The binder covers a patch of arsenate reductase from Euryarchaeota made of a short helix, its flanking loops and a nearby strand. This surface mixes cysteines, acidic side chains and an exposed tryptophan.

Target sequence: MPDSTNDEIIEESIDEDAICSLARLIGDEDRARSRSRRLLSLMKAIDIDGPEGEVEVFKAVADPCRLRIVKLLKEGELCVCEIMTALDKPQSTTSHHLSILREAGLVRERKDGKWSYYRLADSAVNEMIKQARELKKIK

Starting minibinder, 77 residues: GMADLFRRLGVEPINPDDYPDPHAAMFAQLQRMRATLRRRPELRDAPESRALFDRVIDRFHPRPNPDLLWAAVARPD

Predicted complex (target, then binder):
Amino acid sequence: MPDSTNDEIIEESIDEDAICSLARLIGDEDRARSRSRRLLSLMKAIDIDGPEGEVEVFKAVADPCRLRIVKLLKEGELCVCEIMTALDKPQSTTSHHLSILREAGLVRERKDGKWSYYRLADSAVNEMIKQARELKKIK
Amino acid sequence: GMADLFRRLGVEPINPDDYPDPHAAMFAQLQRMRATLRRRPELRDAPESRALFDRVIDRFHPRPNPDLLWAAVARPD
């Protein structure tokens, strides 16, 4: 095995207890080492790409009110008053939620005189929520 | 007119000058209509209720989504 020395160094940085546990489950130390190297590569890719963007998106939709806003905007662009009325929430609460969604890049604001309008930044937001529902399963 | 519809339905009109912007003013008016429809559910199917609603959104909102707003205002719960 030409990479045993490098594998030992890499395996020490990954977590020896995790490698040992995986090796017992799989019953094959070479596959456990290969899997551990693959996991390390994935962890480096996560750090390089910066998970902050994904975290901001997930945090932005991790609220019942903000999920309702995203679902309302599937119908198209809505003004703040329409969102307030549909949510039955005052402007301060509604604007707070909209700012969180906007800062996460999930909605876009358009102003027309004194009126503010919002729309989904991308239809992918709807697909993300749909997939989360699939994982939860309808009961 | 509009004043007659407010009176017949027992919905008090808001004064827009009491609100910081048109979103707040329109929301307040729609909340009064919602409260009336919840108190008097027989009005949900009355044509005067939709007529007043249409005039309110037409006066305040430059590009209304009337069916969405009506569904929200006229919800029984």

Each round edits the template, meaning the best design so far. All structures here are computed, and every gain, loss or tie is likewise an estimate rather than a measurement.

## Round 1

M2V and P66A leave predicted affinity about the same, so the starting design remains the template. Neither position makes lasting contact with the target before or after, which probably explains the tie.

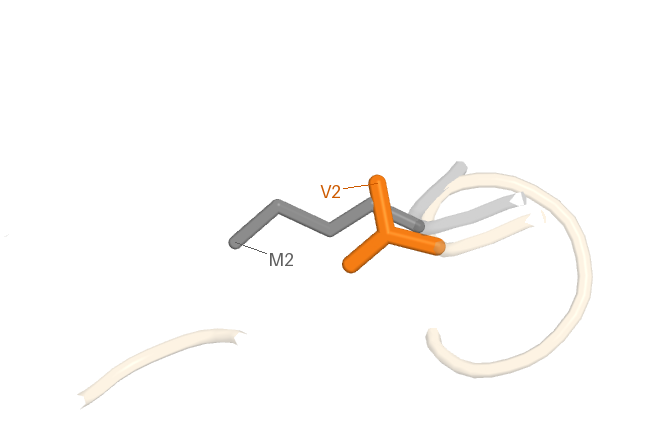
M2V is shown with the old side chain gray and the new one orange; target residues, blue in other close-ups, are too distant to draw. Each close-up shows one of several predicted models, with close polar atoms joined by dashes; the text follows the consensus of the predictions, so the two can differ.

## Round 2

A24I, F27Y and P64A are predicted to stabilize the complex, and all enter the template. On binder helix 2, I24 reaches the target's M84. Y27 stays against target M84 and T85, trading its other contacts for a hydrogen bond to the K89 backbone, plausibly through its added hydroxyl. In a binder loop, A64 settles against target E82. Any of these could contribute.

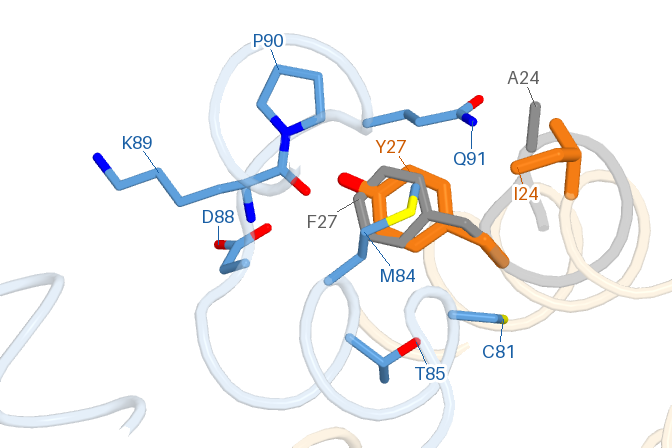
F27Y and A24I beside target residues including M84, T85 and K89.

## Round 3

With P62A and N65S, the design is far less likely to bind, by the model, and is dropped. Both are loop positions: P62 had no steady contact, while the N65 backbone hydrogen-bonded to target E82. The variant cannot be placed reliably, so its contacts offer no explanation.

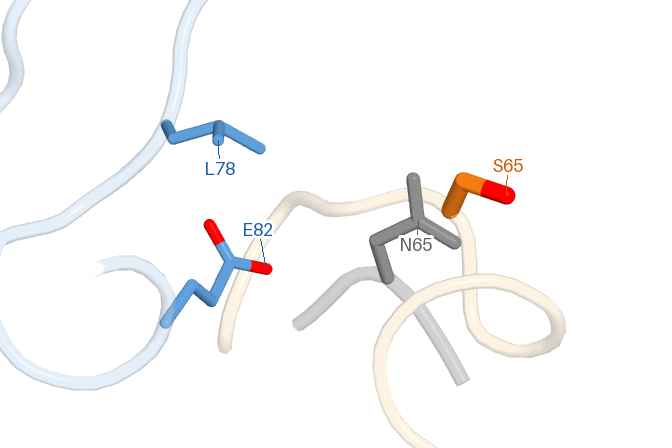
N65S with target L78 and E82.

## Round 4

I24Q with P62A underperforms in silico, leaving the template unchanged. Q24 exchanges nonpolar contact with target M84 for a hydrogen bond to Q91. A62 meets target W115, but the binder's H61 loses target C79. Proline restricts the backbone, so removing it may loosen this loop.

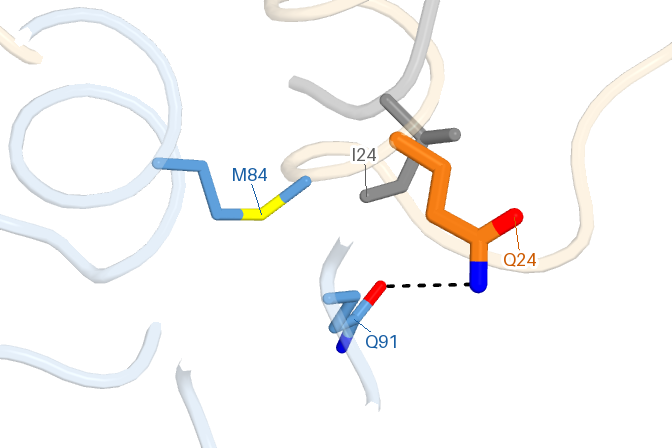
I24Q with target M84 and Q91.

## Round 5

Predicted affinity holds roughly level with I24Q, S49A and A74S, and none is kept. Q24 again swaps target M84 for Q91, while the other two positions make no steady contact. Since I24Q is tolerated here, P62A is the likelier cause of the previous loss.

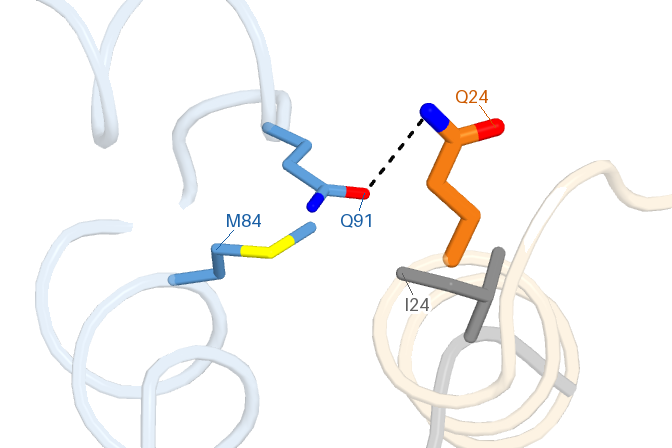
The I24Q edit near target M84 and Q91.

## Round 6

S49A and P62A are predicted to destabilize the complex severely and are discarded. Neither original residue steadily touched the target, yet the variant has no dependable binding arrangement. S49A was tolerated in round 5, so suspicion again falls on losing the proline and its influence on loop shape.

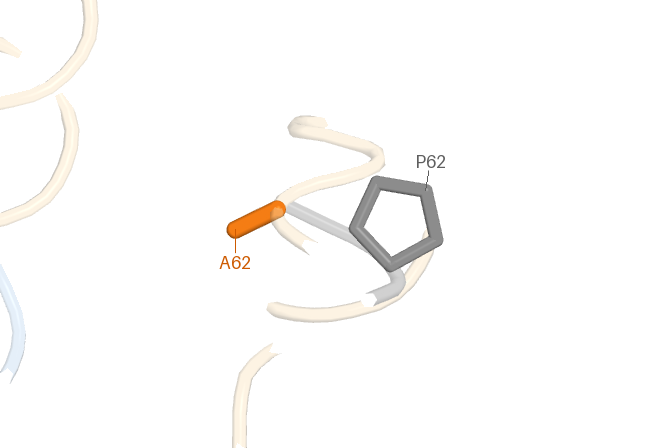
P62A laid onto the template's pose, with no target residue near enough to draw.

## Round 7

The H23D and N65H variant is predicted to bind far worse, and the template stands. On binder helix 2, H23 lay against target C79, C81 and W115 and hydrogen-bonded to that tryptophan. A small, charged aspartate may suit this largely nonpolar spot poorly. However, N65H could also disturb the backbone bond to target E82, and the modelled complex is too uncertain to decide.

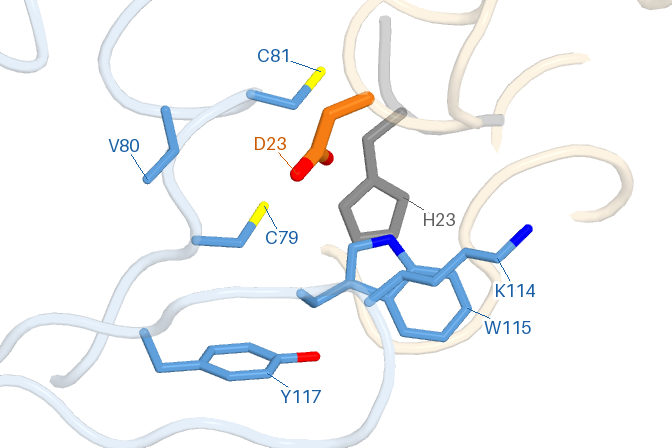
H23D among target residues including C79, C81 and W115.

## Round 8

Predicted affinity increases with I24Q and H61G, which are carried forward. Q24 rests against target Q91 instead of M84. G61 gives up the histidine's contact with target C79 and only grazes W115. Meanwhile, binder D21 and P22 regain target Q91 and W115, respectively. I24Q brought no gain in earlier combinations, suggesting that glycine helps, perhaps by letting its loop adjust.

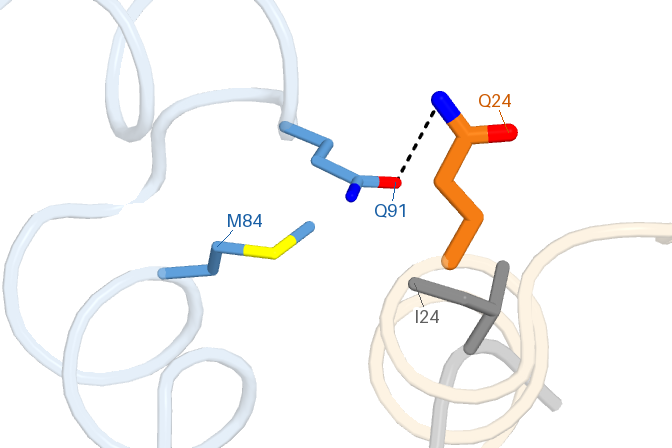
I24Q alongside target M84 and Q91.

## Round 9

P22A, R34D and L68E together underperform badly in silico and are set aside. In the template, P22 lies against target K114 and W115, R34 forms a salt bridge with target D88, and L68 brushes target L78. The variant finds no convincing placement. Repulsion between the new aspartate and target D88 is plausible, though the other edits may share responsibility.

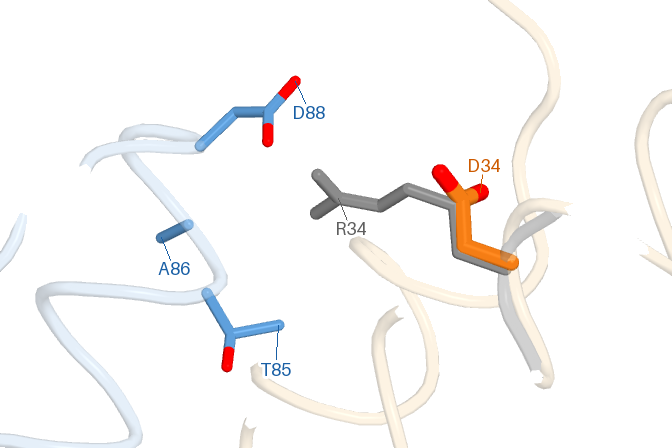
R34D laid onto the template's pose, with target T85, A86 and D88.

## Round 10

P22F and L30K sharply decrease predicted affinity, so neither is retained. No trustworthy arrangement emerges for these helix 2 edits. Phenylalanine may be too bulky where proline met target K114 and W115, and lysine puts a charge where leucine covered target T85.

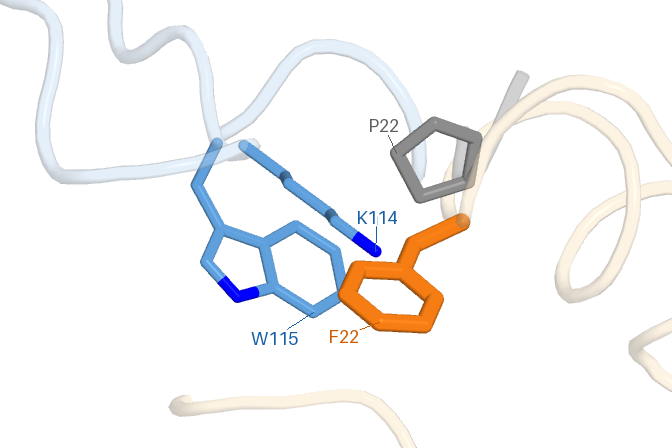
P22F with target K114 and W115.

## Round 11

A64L and V73A make binding much less likely, by the model, and are rejected. L64 extends beyond target E82 to C79 and C81, while A73 loses a marginal contact with target T85. The contacts do not readily explain so large a loss. Leucine might crowd the loop, since touching more surface need not mean fitting better.

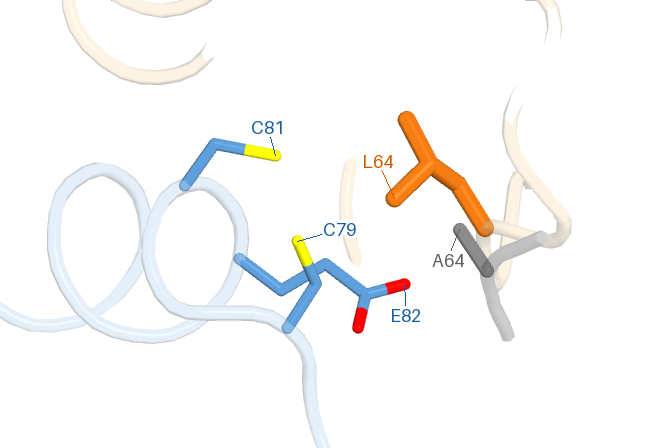
A64L with target C79, C81 and E82.

## Round 12

Q31R with L69I is predicted to bind worse, and the template stays. R31 replaces a hydrogen bond to target D88 with a salt bridge. On binder helix 5, I69 keeps target E82 but loses T85. Isoleucine branches nearer the backbone than leucine, and its altered fit may cost more than the charge pair returns.

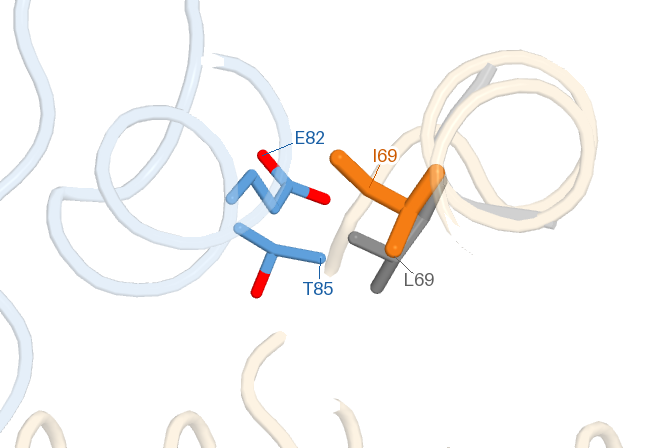
L69I with target E82 and T85.

## Round 13

P22I, Q31E and L68N are predicted to destabilize the complex greatly and go no further. The variant's placement is uncertain, leaving only the old contacts as clues. Glutamate could repel target D88, which glutamine hydrogen-bonded, while the other edits alter residues facing target K114, W115 and L78.

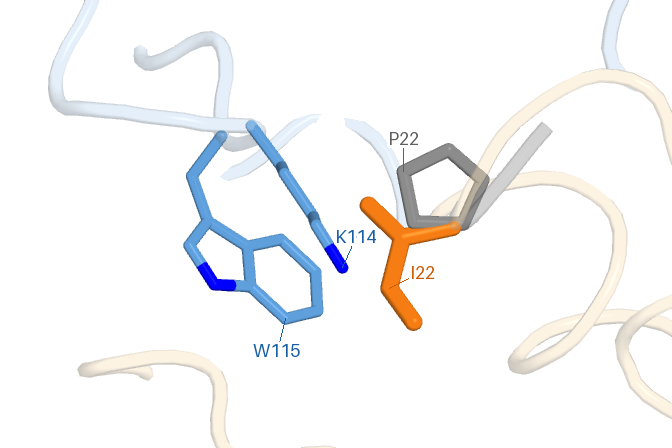
P22I with target K114 and W115.

## Round 14

The Q24E and D77Q design outperforms the template in silico and replaces it. E24 only skims target M84 and Q91, where glutamine sat against the latter, and the binder's last residue has no steady contact either way. These contacts do not explain the gain, although relocating a negative charge might matter at longer range.

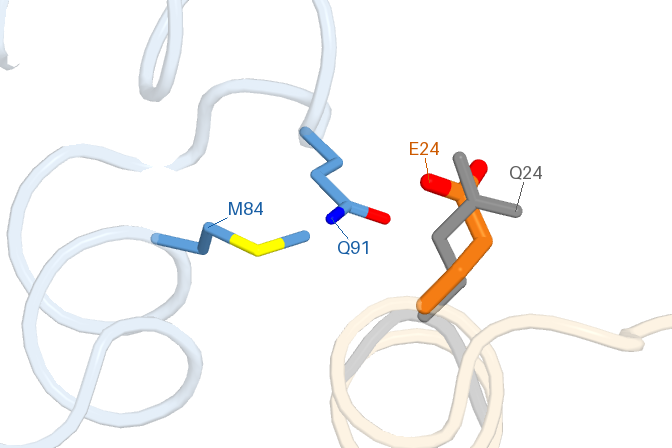
Q24E with target M84 and Q91.

## Round 15

Predicted affinity decreases steeply with E24Q and P62A, and both are dropped. Position 24 keeps its faint contacts. P62 by now nestles against target C79, C81 and W115, whereas alanine reaches only the tryptophan. This fits a role for proline in shaping the loop, but reversing the edit at 24 may also hurt.

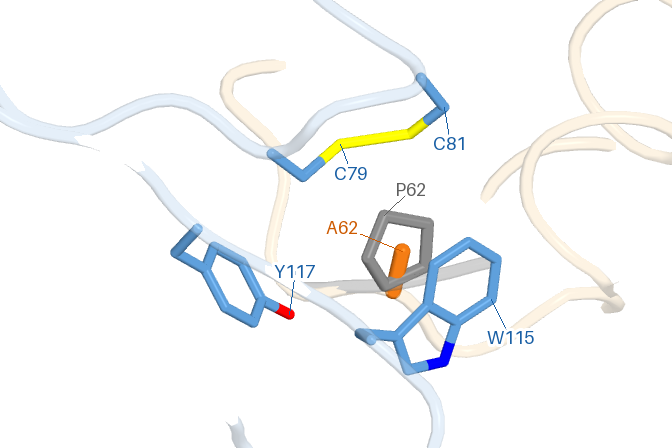
P62A with target C79, C81, W115 and Y117.

## Round 16

R59G and N65S yield a design predicted to bind better, which becomes the template. Position 59, on helix 4, has no steady contact either way, and S65 preserves the backbone bond to target E82. Binder Y27, F60 and R63 gain contacts with target D88, W115 and Y117, respectively, although binder R34 and P62 lose some packing. A local rearrangement may be responsible. Serine's acceptance here also points toward P62A as the problem in round 3.

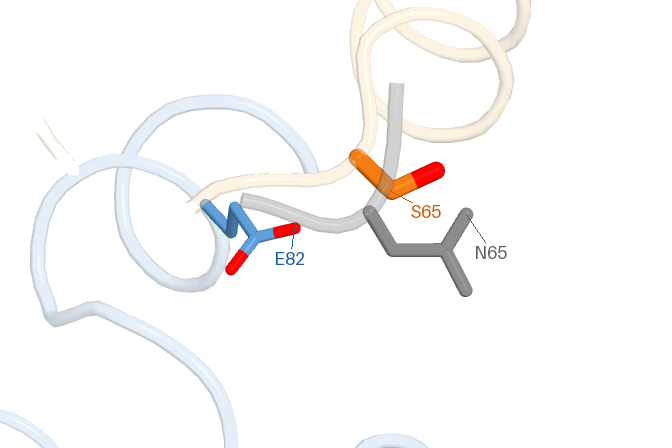
N65S with target E82.

## Round 17

E24Q and F60Y leave the design far less likely to bind, by the model, and are not adopted. Q24 adds a hydrogen bond to target Q91, and Y60 stays against target W115. However, binder Y27 loses target D88, and binder P62 loses target C81. These indirect losses may outweigh the new bond, though neither edit can be singled out.

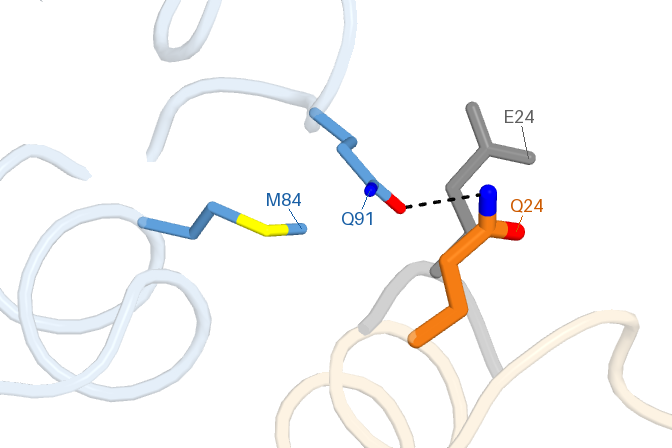
E24Q with target M84 and Q91.

## Round 18

T36V and V56I have little effect on predicted affinity, so the template is retained. These positions, on helices 2 and 4, lack steady target contacts with either side chain, consistent with a neutral result.

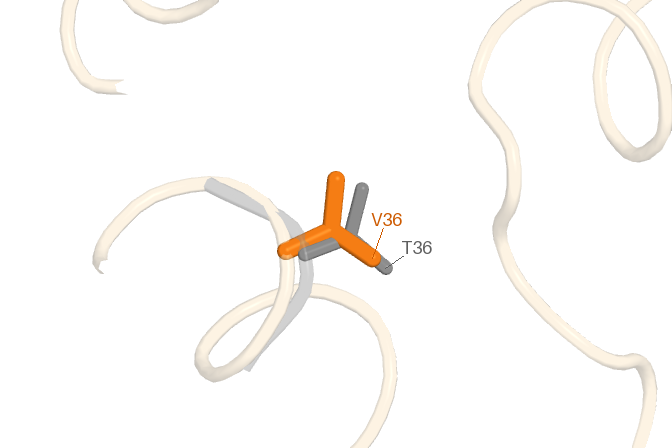
T36V, with no target residue close enough to draw.

## What the predictions favor

The best design comes from round 16 and is predicted to bind far better than the start. Its net edits are A24E, F27Y, R59G, H61G, P64A, N65S and D77Q.

Final sequence: GMADLFRRLGVEPINPDDYPDPHEAMYAQLQRMRATLRRRPELRDAPESRALFDRVIDGFGPRASPDLLWAAVARPQ

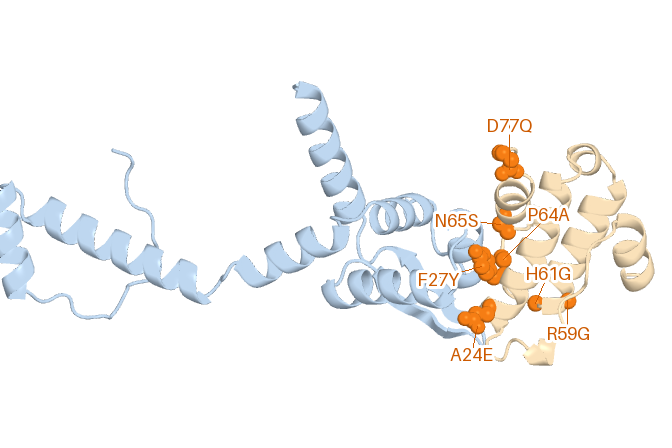
The final complex, with the target pale blue, the binder pale orange and side chains that differ from the start as orange spheres.

Because edits always came in groups, individual preferences are inferences. On binder helix 2, the predictions favor compact P22, aromatic H23 and nonpolar M26 around the target's W115. They favor tyrosine at 27, combining a ring against target M84 and T85 with hydrogen bonds to D88 and the K89 backbone. Binder Q31 and R34 supply hydrogen-bond donors to target D88 and T85, while acidic binder residues at 21 and 24 sit by target Q91.

In and around the binder's loop, the favored pattern is glycine at 59 and 61, phenylalanine at 60 and proline at 62 against target W115, and small residues at 64 and 65 beside target E82. Binder leucines 68 and 69 cover target L78, E82 and T85.

The predictions argue against replacing binder prolines 22 and 62, adding bulk at 64, placing charges at 23 or 30, or facing the target's D88 with acidic side chains.